Student: The target is a DUF2505 domain-containing protein from Nigerium, possibly just one domain of it: MKLTARHHFKASPDRVLAMLTDPAFLAHACERLGAHSHEVTVDGEASGSPTTSTRAVVEAPSEVSRFIGKTLTVVQTVAWGPRTASGGRDGRLDIAVPGLPVTLTGAAALSGTDAETSIDYDGELTVNVPFVGRQIEEQAAPEITGVLNSQQAIGEEWLATH

The starting design is a 69-residue minibinder: SDEDREEMERIARRLAKRFKRLRRSGGGSPEQGFSLAILQLFTPMIAFALENDEAFEEFIKAMRKRRKR

Backbone model:
């Protein structure tokens, strides 16, 4: 199932990328989204081609916890390319929940001016369950998109106070 | 079995009720984001299993494997 989102920030592309590759921001976002704990790794400098990896530990619904355990881990990896000729960035986004047949894979395109930045997300949500994967994708997609949009709001607040 | 089906029906009702409660109380708050997304993955999976005999048997088999712990 195709998922798209477009995020806007009142900051330069360099400031936005610095935020998105800042371990303090990534940890903060995990906490704001309801994670019990988190592990964040950033490899490389923002001026180069950094890769971020975020593991967010969340509670499993108590109704099913005796079957799947008390927690689930959401793993997000973003591999950013070098600055483009226009001053933007291209990124590869991979999100998975180990133990569940769910992935979101796609591209992020960061562009803008000194005053504002847009990020265009274009991804594929896959629920790999025979016969009903598409139906599950359709029901879950609004809430998954909601998490992505909450990250924009958290980022705008961060830029305003940092 | 009838007991297993009744248990799954109770789980499905509780998940749906939790989703409604969470969405009402969260008011669009980001703190509920992961929980809402996870609930919307499990609720339709269980609902489909209850309406499809082959999916129901696969789901029950998977749950019994996990209970061995």

Where do the two meet?

Tutor: The binder's second helix lies across a largely nonpolar surface that includes target L33, V58, P61, L72, L100 and V102, and along the target helix carrying I136, Q139, A140 and E143. The binder's first helix meets target E63, R66 and F67, while its third lies near the target's P130 to V132 loop. All structures and binding changes here are computed, not measured. Each mutant is compared with the baseline, the best design so far.

Student: Does R14K strengthen the binder's hold on the target?

Tutor: No, predicted binding stays about the same. In the first helix, either side chain rests against target E63. Both are long and positively charged, which probably makes them interchangeable beside this acid. R14 stays.

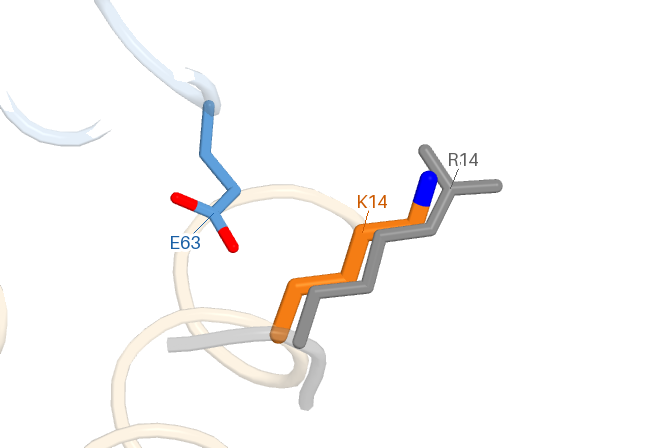
R14K beside target E63, with the old side chain in gray, the new one in orange and target residues in blue. In every panel, a dashed line is a polar contact in that particular model; the text follows the consensus of the predictions, so the two can differ.

Student: Does F48L make a better or a worse binder?

Tutor: A better one, by prediction. F48, late in the second helix, touches target V132, and leucine reaches Q135 as well. Binder N52 and E58 gain contacts with target F131 and P130, and F34 gains a backbone hydrogen bond to target L33, although binder L36 leaves target E143. Replacing the rigid ring may let this end settle closer to the target loop. F48L enters the baseline.

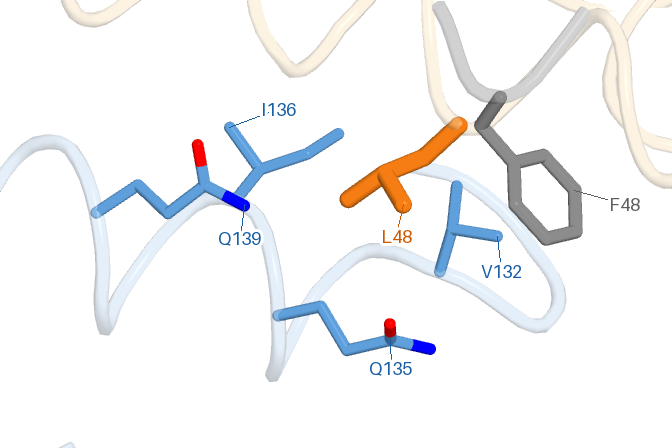
F48L with target V132, Q135, I136 and Q139.

Student: Is L41R favourable or unfavourable for binding?

Tutor: Strongly unfavourable in the prediction. L41, midway along the second helix, sits against target V102, and with arginine there is no reliable bound arrangement. A long, charged side chain is probably costly to bury on this nonpolar patch.

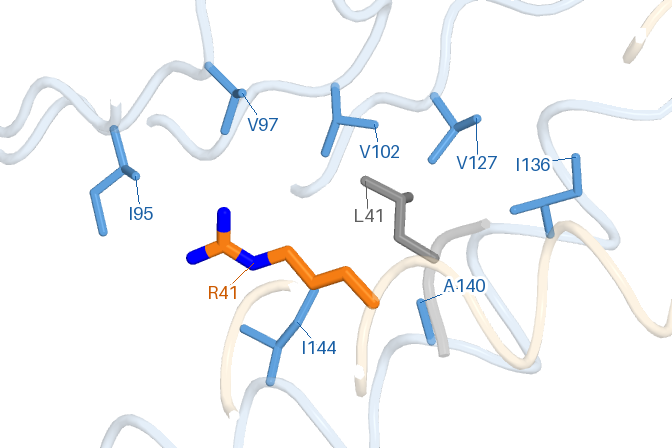
L41R among target V102, V127, I136, A140 and I144.

Student: Does the L48V mutant bind more tightly or more loosely than the baseline?

Tutor: More loosely, as modelled. Valine still touches target V132 and Q135, but binder N52 and E58 lose the loop contacts that arrived with leucine. Smaller is evidently not always better here. Valine is shorter, branches next to the backbone and is less comfortable in a helix, any of which could unsettle this end. L48 stays.

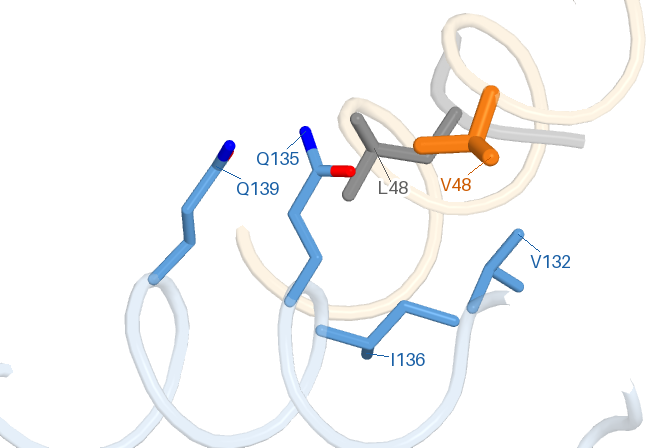
L48V with target V132, Q135, I136 and Q139.

Student: Is Q40T tolerated without loss of affinity?

Tutor: No, predicted affinity falls. Q40 extends from the second helix to target A140 and E143, whereas the threonine mutant cannot be placed on the target with confidence. Threonine is polar too, but may be too short to span that gap.

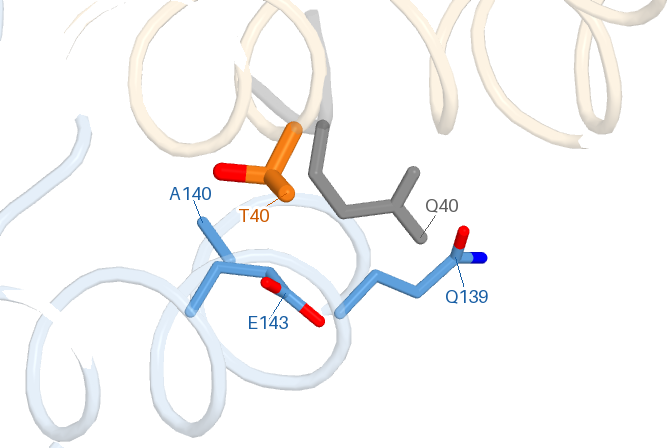
Q40T facing target Q139, A140 and E143.

Student: Does E58Y strengthen binding?

Tutor: No, computed binding hardly changes. E58, in the third helix, touches target P130, and tyrosine adds V129. An aromatic ring can lie well against proline, but extra contact at the edge of the site seems to be worth little. E58 stays.

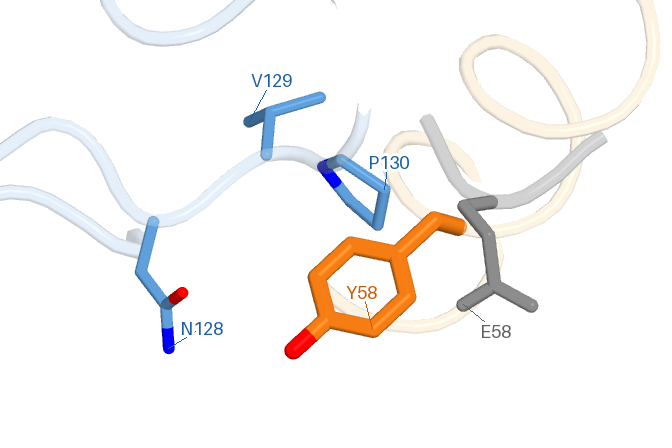
E58Y near target N128, V129 and P130.

Student: Is the binder better or worse with Q40N?

Tutor: Worse, according to the prediction. Glutamine's contacts with target A140 and E143 give way to an uncertain placement of the binder. Asparagine keeps the amide but is one carbon shorter, so, together with threonine, it suggests that reach matters. Both also favour helices less than glutamine does.

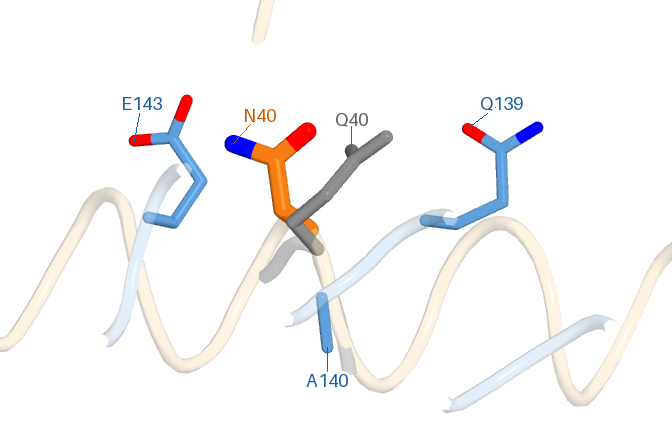
Q40N facing target Q139, A140 and E143.

Student: Is E54L favourable or unfavourable?

Tutor: Neither; it looks neutral in the model. Leucine touches target F131 just as glutamate does from the third helix, and binder A55 picks up target V132. A nonpolar partner would seem to suit phenylalanine, but this spot may be too exposed to reward it. E54 stays.

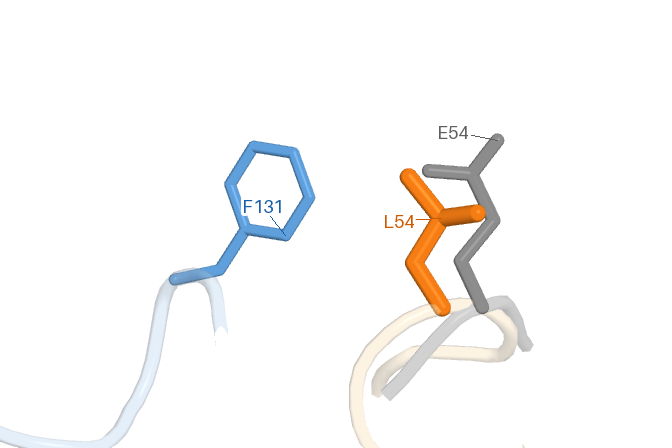
E54L beside target F131.

Student: Does the F42H mutant bind more tightly or more loosely?

Tutor: It is expected to bind more loosely. F42, in the second helix, nestles among target V64, I68, L72 and L100, and histidine yields no dependable complex. Its smaller, polar ring probably finds little to hydrogen-bond with among those hydrocarbon side chains.

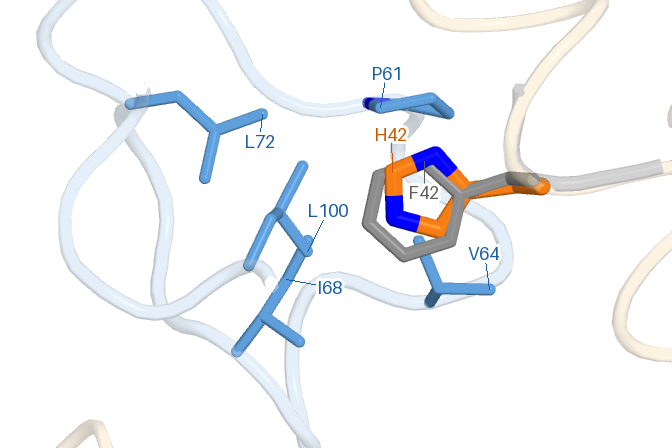
F42H among target P61, V64, I68, L72 and L100.

Student: Is F34K tolerated without loss of affinity?

Tutor: No, the predicted loss is large. Near the start of the second helix, F34 lies against target L33, A35, A56, V58 and V74, with its backbone hydrogen-bonded to L33. With lysine, the binding mode becomes uncertain. The likely problem is a charge placed in a nonpolar pocket.

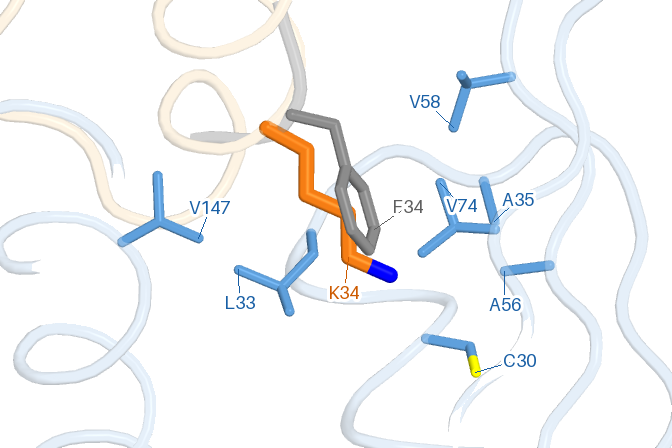
F34K among target L33, A35, A56, V58 and V74.

Student: Does A37E strengthen binding?

Tutor: No, modelled binding gets weaker. A37, in the second helix, sits close against target E143, and the glutamate mutant has no trustworthy docked structure. It probably both crowds the target helix and puts one negative charge next to another.

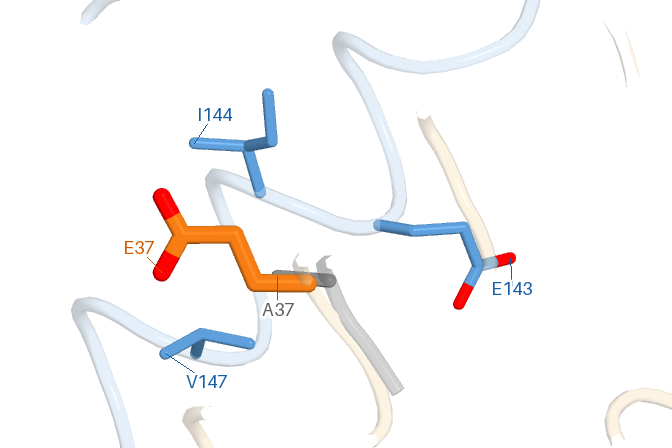
A37E facing target E143, I144 and V147.

Student: Does F34M give a better or a worse binder?

Tutor: A better one in the prediction. Of phenylalanine's partners, methionine keeps only target L33, and the backbone hydrogen bond goes. Binder L15 and I38 also lose target P61 and V58, respectively, but binder P30 now meets target L33, S150 and I154. A flexible, uncharged side chain may let the start of the helix seat differently, without lysine's cost of burying a charge. The contacts at position 34 alone would not explain the gain. F34M joins F48L in the baseline.

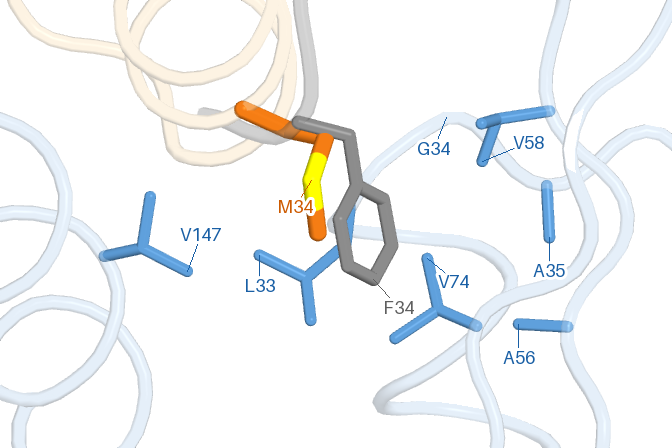
F34M with target L33, A35, A56, V58 and V74.

Student: Is P44S favourable or unfavourable?

Tutor: Highly favourable, as computed. P44 touches target I136 and Q139 from within the second helix. Serine keeps both and adds a hydrogen bond to Q139. Binder L15 regains target P61, and M45 and L48 reach target P101 and I136, though L41 loses A140. Serine also restores the backbone NH that proline lacks, so the gain could come from a more regular helix, the new bond to the target, or both. P44S is carried forward too.

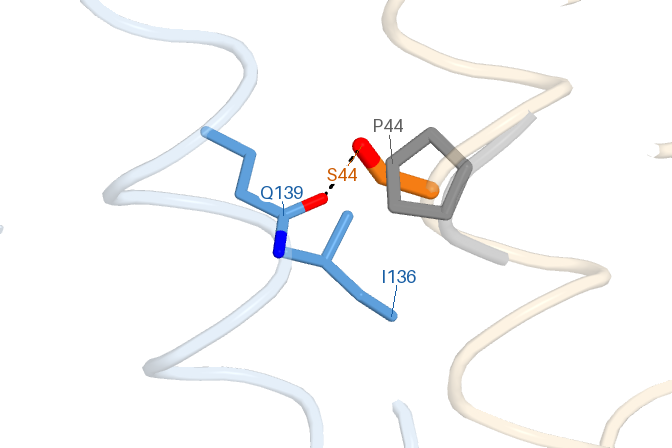
P44S beside target I136 and Q139.

Student: Does the L41G mutant bind more tightly or more loosely than this baseline?

Tutor: More loosely, the prediction says. Leucine's contact with target V102 disappears, glycine only grazes target I136 and A140, and binder M45 loses target P101. Glycine probably leaves a cavity and loosens the helix. Taken with arginine, this suggests that the position needs nonpolar bulk.

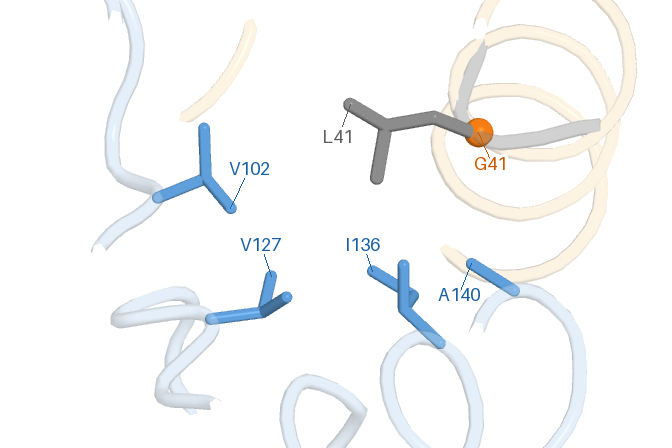
L41G with target V102, V127, I136 and A140.

Student: On the current baseline, is R14K tolerated without loss of affinity?

Tutor: Yes, with predicted affinity essentially unchanged. Lysine again takes arginine's place against target E63, so the changes in the second helix seem to create no preference between them. R14 stays.

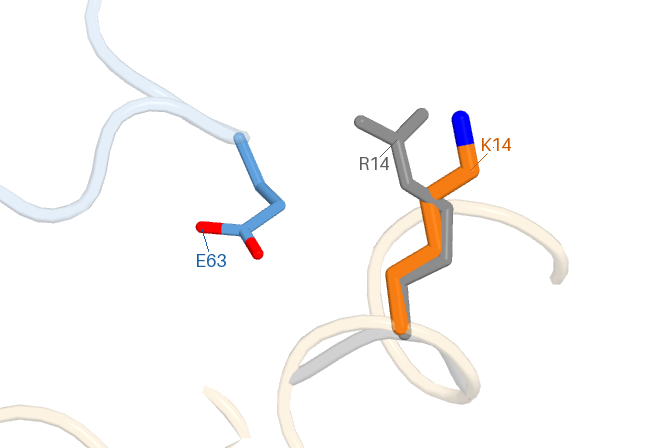
R14K next to target E63.

Student: Does E58I strengthen binding?

Tutor: No, binding is expected to stay about level. Isoleucine touches target P130, as glutamate does. Acidic, aromatic and aliphatic side chains all fare similarly here, which suggests that this contact depends little on chemistry. E58 stays.

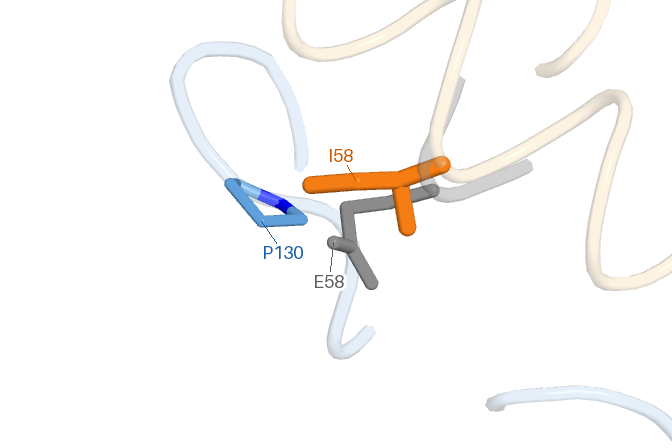
E58I beside target P130.

Student: Does E31K make the binder better or worse?

Tutor: Neither; the prediction stays comparable. At the start of the second helix, both residues touch target L33 and G34 and form a backbone-to-backbone hydrogen bond with target R32. That bond does not use the side chain, which may be why reversing the charge matters so little. E31 stays.

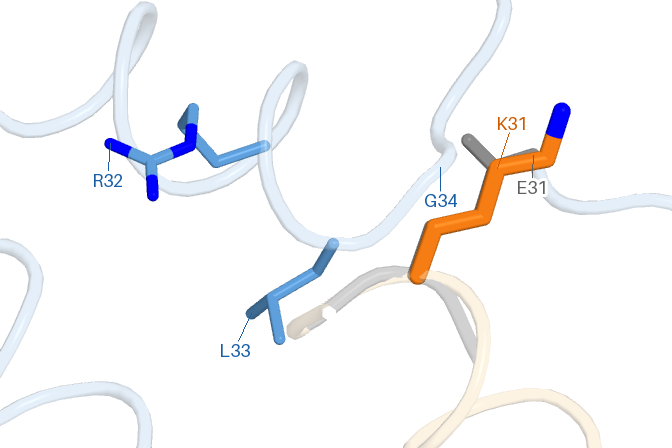
E31K with target R32, L33 and G34.

Student: Is L15A favourable or unfavourable?

Tutor: Unfavourable, as modelled. L15, in the first helix, leans on target P61 and E63, while alanine just brushes E63 and V64. Binder F42 loses target P61 and V64, and I11 shifts from target E63 to V64. New contacts from binder R18 to target E63 and binder F59 to target F67 apparently fail to compensate. Leucine's bulk probably helps seat both the first and second helices against this loop.

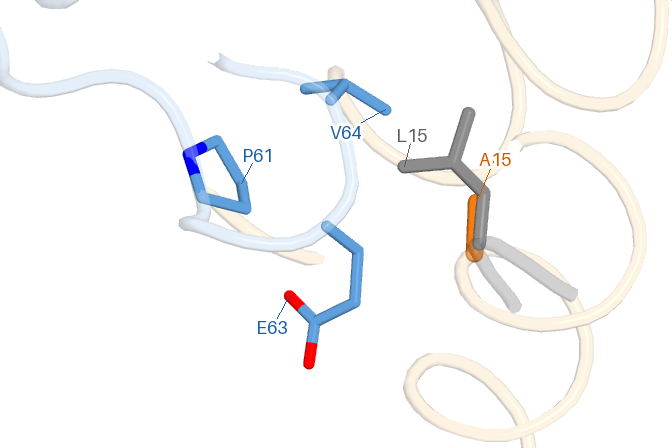
L15A near target P61, E63 and V64.

Student: Does the A55F mutant bind more tightly or more loosely?

Tutor: Neither; it is predicted to bind about as well. A55, in the third helix, only skims target P130, F131 and V132, whereas phenylalanine rests on V129 and V132. Binder R66 gains a hydrogen bond to the backbone of target G99, but binder M45, N52 and E58 lose target P101, F131 and P130. The gains and losses may simply cancel, and A55 stays.

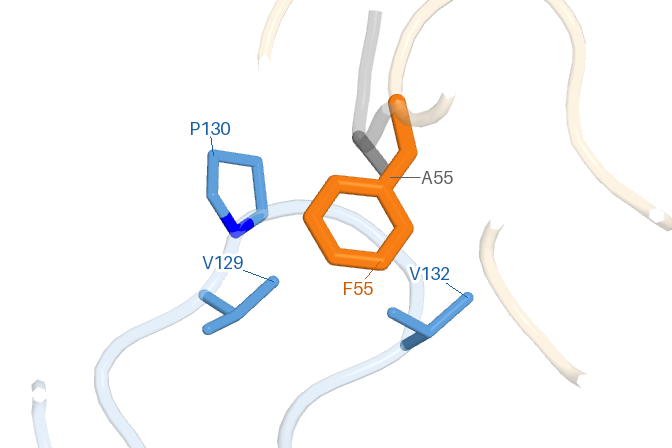
A55F with target V129, P130 and V132.

Student: Which design is best overall?

Tutor: The one carrying F34M+P44S+F48L. Its modelled interface is confident, and it is predicted to bind far better than the starting design.

Its sequence is: SDEDREEMERIARRLAKRFKRLRRSGGGSPEQGMSLAILQLFTSMIALALENDEAFEEFIKAMRKRRKR

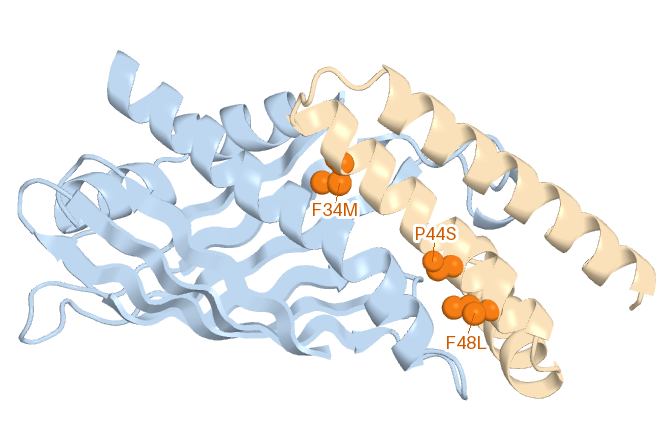
The whole final complex, with the target in pale blue, the binder in pale orange and the side chains that differ from the start as orange spheres.

Student: So what does this target want from a binder?

Tutor: The predictions favour an interface carried by the binder's second helix, with nonpolar bulk from L41 against target V102 and from F42 among target V64, I68, L72 and L100. Binder L15 supports it at target P61. They prefer flexible methionine at 34, leucine over phenylalanine or valine at 48, and serine over proline at 44, where it can hydrogen-bond to target Q139. Facing target E143, they favour small alanine at 37 and the reach of glutamine at 40.

They argue against positive charge at 34 or 41, an acid at 37, a polar ring at 42, and shortening the side chains at 15, 40 or 41. The swaps tried at 14, 31, 54, 55 and 58 look neutral, so adding nonpolar surface along the target's P130 to V132 loop from the third helix offers little predicted benefit.